Student: The target is an mRNA interferase toxin of the RelE/StbE family, from a type II toxin-antitoxin system in Nitrososphaerota, though this may be just one domain.

Target sequence: MEKYRIQVARRFEKDFRTLDWEMKRRADSIIRRLEAEPFIGKPLRGELKGKRSLRIGNYRIIYVIDEKNRIITLLTIRPRRTAYR

Starting nanobody, numbered sequentially along the chain: QVQLVESGGGLVQAGGSLRLACIASGRTSGVVAMAWFRQAPGKEREFVAAILWLLGAPYYGESVKGRFTISRDNAKNTVYLQMNRLKPEDTAVYFCAALTEGASVKSGSLVGTFWGQGTQVTVSS

Where is the site?

Tutor: It is mostly helical, with the toxin's Phe12, Phe16, Trp21 and Ile31 offering hydrophobic surface and Glu22, Lys24, Arg25, Asp28 and Arg32 supplying charge. All structures and shifts in binding here are computed, with no measurement to confirm them. Each nanobody variant is compared with the parent, the best design so far.

Student: What does p.Thr28Asp + p.Tyr59Asp do? In CDR1, Thr28's backbone hydrogen-bonds to the toxin's Arg32; in CDR2, Tyr59 rests on its Trp21.

Tutor: The variant ranks lower. Position 28 loses its bond, and the nanobody's Leu55 leaves the toxin's Phe12. Asp59 still meets Trp21, but a small carboxylate probably suits an indole less than an aromatic ring does.

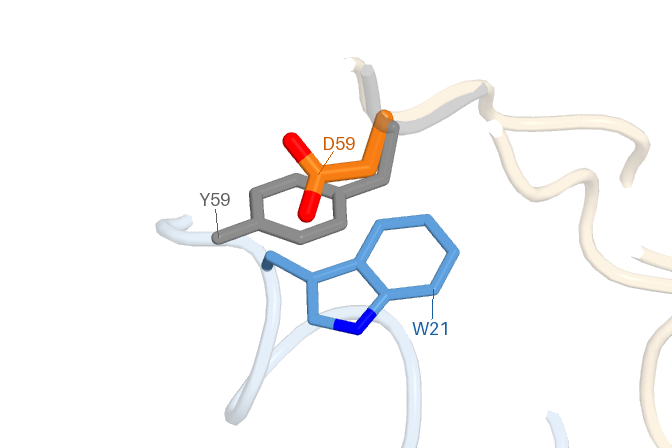
p.Tyr59Asp beside Trp21, with the old side chain gray, the new one orange and target residues blue. Dashes in these pictures mark polar contacts in a single prediction; only those that persist from model to model count as bonds in the text.

Student: And p.Val31Thr + p.Ala57Ser? Val31's backbone bonds to the toxin's Arg32, and Ala57 touches its Phe16.

Tutor: Predicted binding is essentially unchanged, so the parent stays. Thr31 keeps the backbone bond, while Ser57 only grazes Phe16. New contacts elsewhere, with the toxin's Arg25 and Phe16, may compensate.

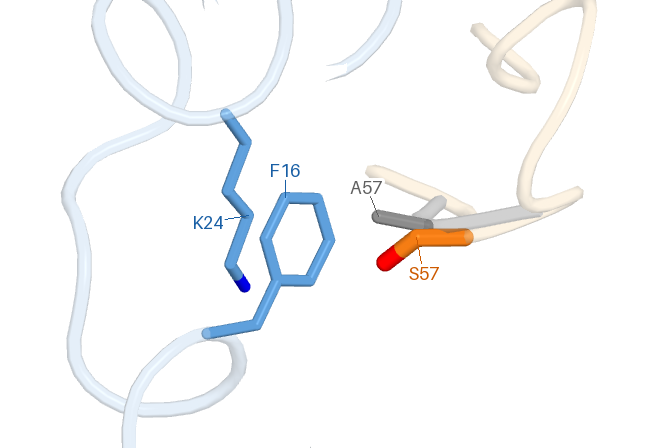
p.Ala57Ser with the target's Phe16 and Lys24.

Student: What about p.Leu54Gly + p.Leu55Phe? Both CDR2 backbones bond to the toxin's Asp28; Leu54 lies against its Ile31 and Arg32, Leu55 against Phe12, Phe16 and Asp28.

Tutor: This is a far poorer predicted binder, with no reliable placement on the toxin. Glycine removes a hydrophobic side chain and phenylalanine may crowd its neighbors; either could unseat the loop.

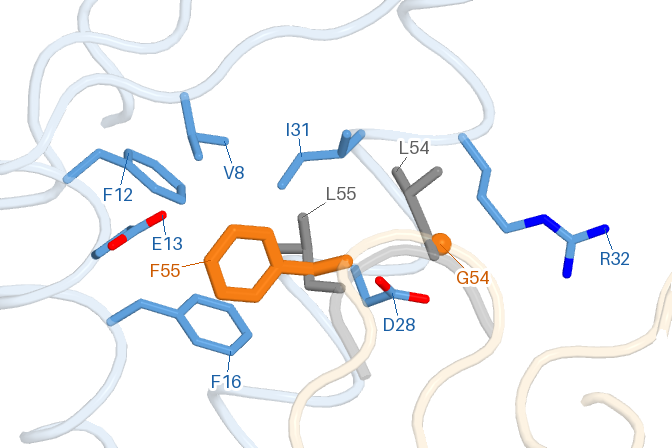
p.Leu54Gly + p.Leu55Phe near the target's Phe12, Phe16, Asp28, Ile31 and Arg32.

Student: How does p.Ser29Thr + p.Leu55Val fare? The nanobody's Ser29 only brushes the toxin's Arg32, while Leu55 reaches both phenylalanines.

Tutor: It ranks much lower, and its position is uncertain. Valine may be too short to replace leucine. With phenylalanine also faring badly, shape seems to matter at 55, though neither was tested alone.

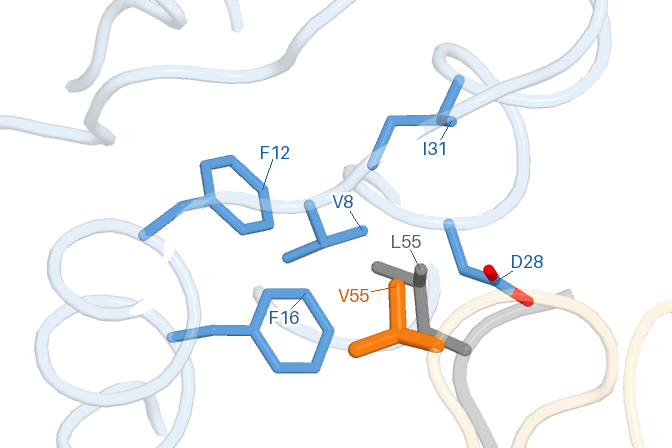
p.Leu55Val with the target's Phe12, Phe16 and Asp28.

Student: Consider p.Leu52Val + p.Glu101Tyr. Leu52 sits among the toxin's Trp21, Lys24, Arg25 and Asp28; Glu101, in CDR3, skims its Arg25 and Ser29.

Tutor: Predicted binding is weaker, and no dependable arrangement emerges. Valine shortens the side chain without offering those charged neighbors a polar group, but the bulky tyrosine could equally be responsible.

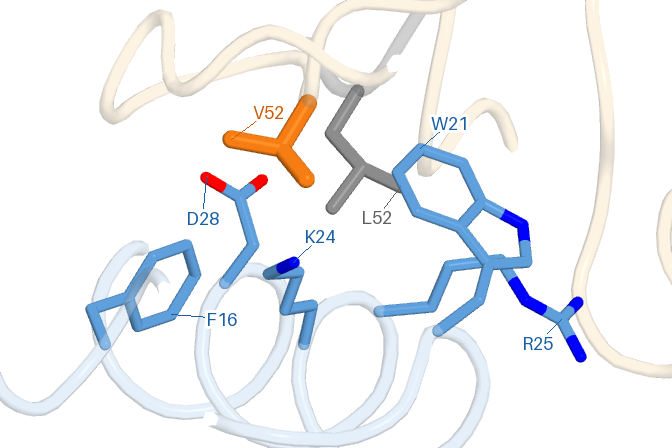
p.Leu52Val amid the target's Trp21, Lys24, Arg25 and Asp28.

Student: What happens with p.Val32Thr + p.Tyr59Phe? Val32 hardly meets the toxin's Asp28, Ser29 and Arg32, and Tyr59 leans on its Trp21.

Tutor: The variant ranks higher and becomes the parent. Thr32 lies against the toxin's Arg25 and hydrogen-bonds to it, while Phe59 retains Trp21. The nanobody's Ala33, Leu52 and Thr100 also gain contact with Trp21, Phe16 and Arg25, respectively. Adding a hydroxyl to valine's shape plausibly suits arginine, although the two substitutions cannot be credited separately.

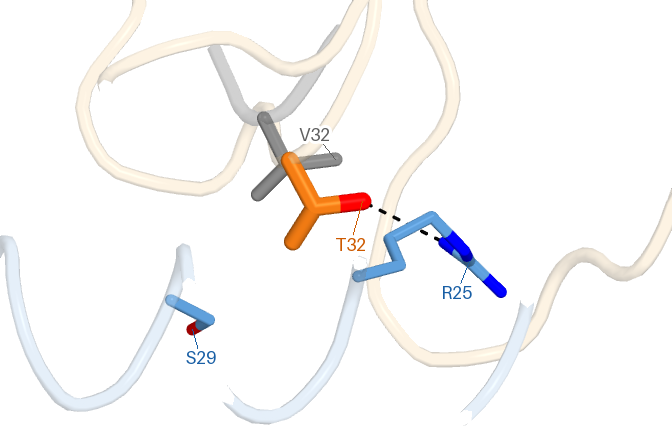
p.Val32Thr beside the target's Arg25 and Ser29.

Student: From that parent, what of p.Leu54Asp + p.Thr100Ile? Leu54 covers the toxin's Ile31 and Arg32, and Thr100's backbone bonds to its Arg25.

Tutor: It is expected to be a much weaker binder, and its docking is unresolved. Aspartate would put a negative charge beside hydrophobic Ile31 and the toxin's acidic Asp28, a likely mismatch.

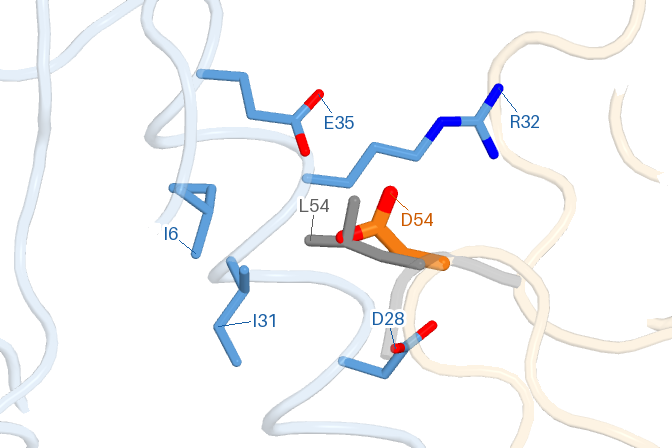
p.Leu54Asp near the target's Asp28, Ile31, Arg32 and Glu35.

Student: And p.Leu52Met + p.Glu101Pro? Leu52 now spans the toxin's Phe16, Trp21, Lys24, Arg25 and Asp28, while Glu101 just grazes Arg25.

Tutor: That one ranks lower. Both new residues touch what the old ones did, so contacts don't explain it. Proline might strain CDR3, or flexible methionine might cost more to hold still.

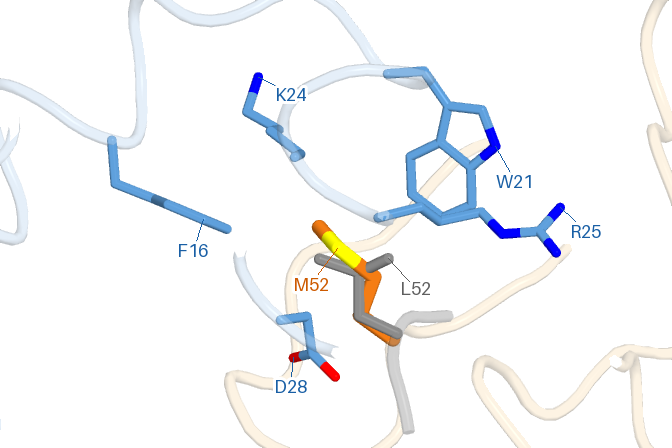
p.Leu52Met among the target's Phe16, Trp21, Lys24, Arg25 and Asp28.

Student: How about p.Leu54Ile + p.Ser104Arg? Leu54 contacts the toxin's Asp28, Ile31 and Arg32, and Ser104 hydrogen-bonds to its Glu22.

Tutor: It is a poorer predicted binder. Ile54 keeps Asp28 and Arg32 but gives up Ile31, which the nanobody's Leu55 picks up. Arg104 finds no lasting partner, suggesting that opposite charge cannot simply replace a short, well-placed hydroxyl.

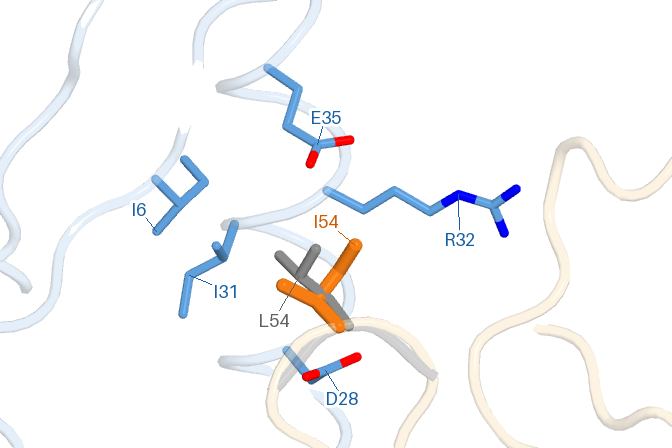
p.Leu54Ile with the target's Asp28, Ile31 and Arg32.

Student: What does p.Leu54Asp + p.Val105Ile give? Leu54 has those same partners, and Val105 lightly touches the toxin's Trp21 and Glu22.

Tutor: Predicted binding is far weaker, with no trustworthy orientation. Aspartate at 54 has now accompanied a steep drop with two different companion substitutions, making it the likelier cause.

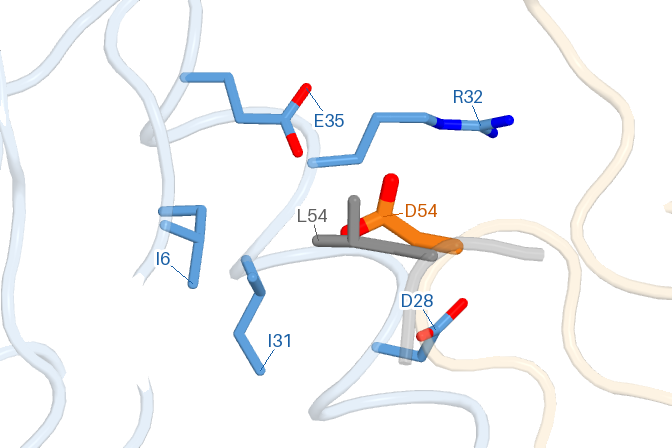
p.Leu54Asp shown against the target's Asp28, Ile31 and Arg32.

Student: Take p.Val31Tyr + p.Trp53Tyr. Val31's backbone bonds to the toxin's Arg32, and Trp53 lies against that arginine.

Tutor: The variant ranks lower. Both interactions survive, and the nanobody's Glu101 even gains a backbone bond to the toxin's Arg25, so the cause is unclear. Perhaps tyrosine covers arginine less well than tryptophan's broader ring.

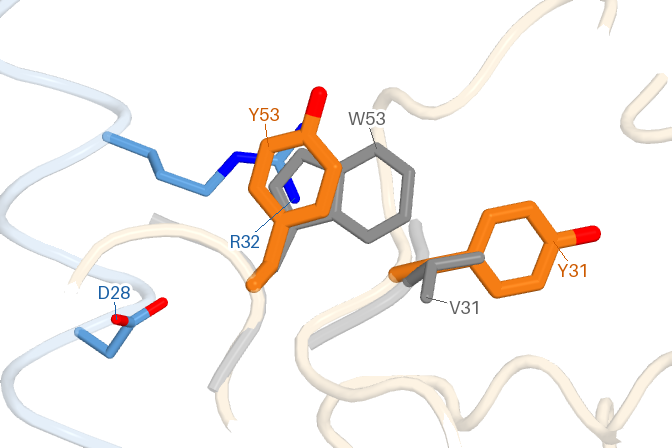
p.Val31Tyr + p.Trp53Tyr near the target's Asp28 and Arg32.

Student: And p.Glu101Asp + p.Ala103Trp? Glu101 is at the fringe of the toxin's Arg25, to which Ala103's backbone bonds.

Tutor: A weaker binder is expected. Asp101 stays marginal, and Trp103 trades the bond for contact with the toxin's Trp21. The nanobody's Thr32 stops packing against Arg25, and Ala33 leaves Trp21, so the large ring may displace useful neighbors.

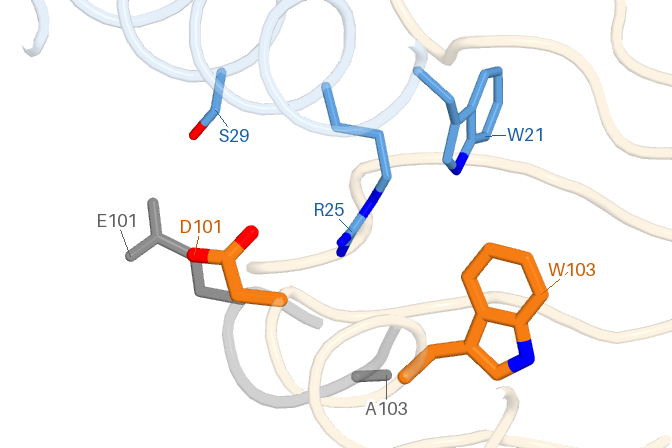
p.Glu101Asp + p.Ala103Trp with the target's Trp21, Arg25 and Ser29.

Student: What about p.Leu54Pro + p.Gly56Leu? Leu54's backbone bonds to the toxin's Asp28, which Gly56 scarcely touches.

Tutor: It ranks far lower and cannot be placed with confidence. Proline has no amide hydrogen to donate, and leucine restricts the backbone more than glycine, so either could distort CDR2.

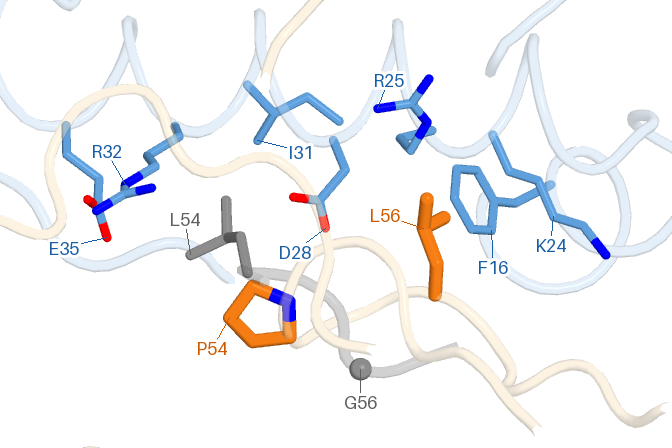
p.Leu54Pro + p.Gly56Leu laid onto the parent's pose, near the target's Asp28, Ile31 and Arg32.

Student: How does p.Leu52Gln + p.Thr100Asp do? Leu52 nestles beside the toxin's Trp21, Arg25 and Asp28, and Thr100's backbone holds Arg25.

Tutor: This is a much poorer predicted binder, lacking a well-defined complex. Glutamine may be too long to position its polar end here, or aspartate may disturb CDR3.

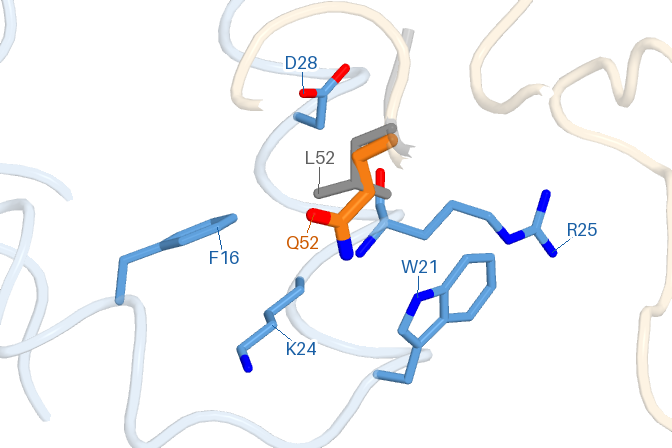
p.Leu52Gln among the target's Phe16, Trp21, Lys24, Arg25 and Asp28.

Student: And p.Ile51Pro + p.Ala103Pro? Ile51 has only glancing contact with the toxin's Trp21, while Ala103's backbone bonds to its Arg25.

Tutor: Predicted binding is much weaker, and the binding geometry is uncertain. The prolines could bend both the base of CDR2 and the part of CDR3 facing Arg25.

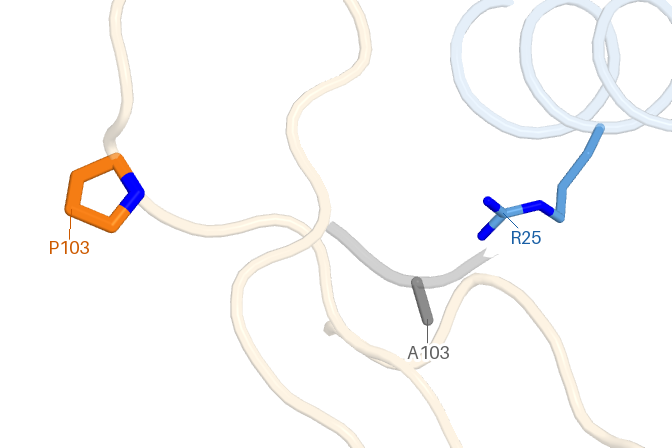
p.Ala103Pro laid onto the parent's pose, beside the target's Arg25.

Student: What of p.Ile51Trp + p.Val105Glu? Both old residues just brush the toxin's Trp21, and Val105 also its Glu22.

Tutor: The variant ranks far lower. Trp51 makes no stable contact, and Glu105 lies on Trp21, possibly repelled by Glu22. The nanobody's Trp53 and Thr100 lose the toxin's Arg32 and Arg25, respectively, hinting that Ile51 may support the loop's shape.

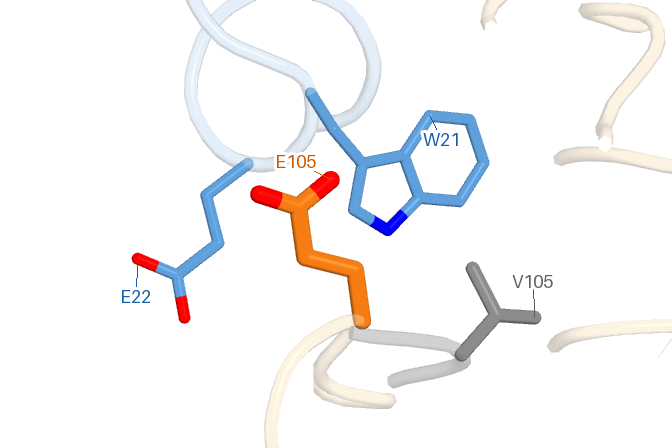
p.Val105Glu with the target's Trp21 and Glu22.

Student: What does p.Gly30Ser + p.Leu52Thr do? Gly30 has no persistent contact, and Leu52 touches the toxin's Phe16, Trp21, Lys24, Arg25 and Asp28.

Tutor: Predicted binding is far stronger, making this the parent. Thr52 stays against Trp21, Arg25 and Asp28 and adds a hydrogen bond to Asp28. The nanobody's Trp53 backbone also bonds to Asp28, Ala57 settles on Phe16, and Thr32 reaches the toxin's Ser29. A short side chain with a hydroxyl seems to supply what valine, methionine and glutamine could not. Ser30 remains off the interface but might contribute through loop shape.

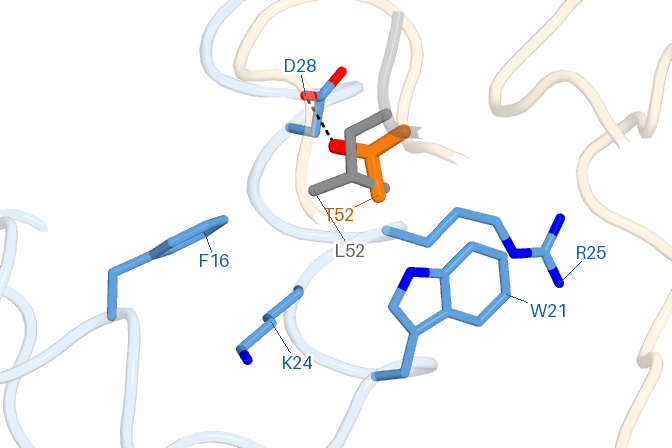
p.Leu52Thr amid the target's Phe16, Trp21, Lys24, Arg25 and Asp28.

Student: And p.Thr28Ile + p.Ala57Ser? Thr28's backbone bonds to the toxin's Arg32; Ala57 rests on its Phe16 and Lys24, with a backbone bond to Trp21.

Tutor: It ranks lower. Both backbone bonds remain, but Ser57 loses the packing on Phe16 and Lys24. Serine was tolerated in an earlier variant, so perhaps alanine matters more in this parent, or Ile28 carries the cost.

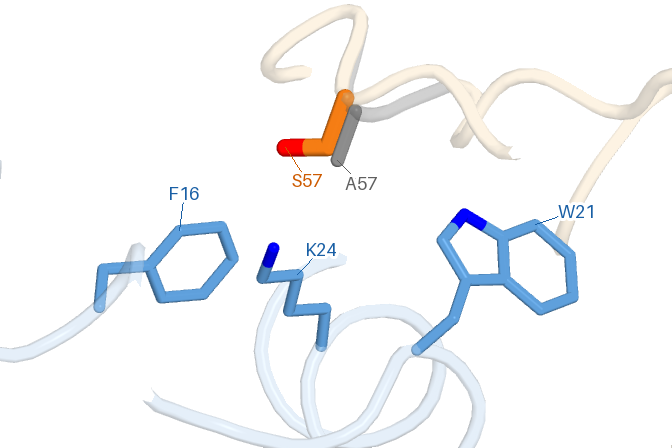
p.Ala57Ser beside the target's Phe16, Trp21 and Lys24.

Student: Which design comes out best overall?

Tutor: The one carrying p.Gly30Ser + p.Val32Thr + p.Leu52Thr + p.Tyr59Phe. It ranks far higher than the start, and its interface is confidently predicted.

Its sequence is: QVQLVESGGGLVQAGGSLRLACIASGRTSSVTAMAWFRQAPGKEREFVAAITWLLGAPFYGESVKGRFTISRDNAKNTVYLQMNRLKPEDTAVYFCAALTEGASVKSGSLVGTFWGQGTQVTVSS

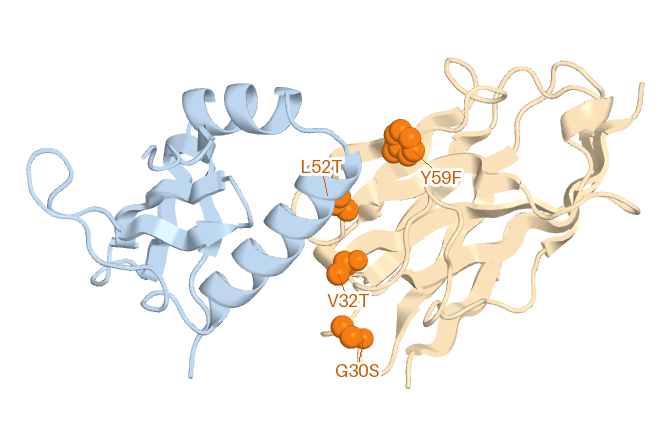
The final complex, target pale blue and nanobody pale orange, with side chains that differ from the start as orange spheres.

Student: So what does this target want from a binder?

Tutor: The predictions favor a CDR2 that surrounds the toxin's Asp28 with hydrogen bonds, from a small hydroxyl side chain at 52 and the backbone of 53 to 55. Around them they favor fitted nonpolar residues: Trp53 on the toxin's Arg32, Leu54 on its Ile31, Leu55 and Ala57 on its Phe16, and an aromatic at 59 on its Trp21. In the other loops, they favor Thr32 and the backbones of 100 and 103 engaging the toxin's Arg25, and Ser104 bonding to its Glu22.

They disfavor replacing either leucine at 54 or 55, long side chains at 52, acids at 54, 59 or 105, extra bulk at 51 or 103, and prolines in these loops. Since substitutions always came in pairs, each single-position preference remains an inference.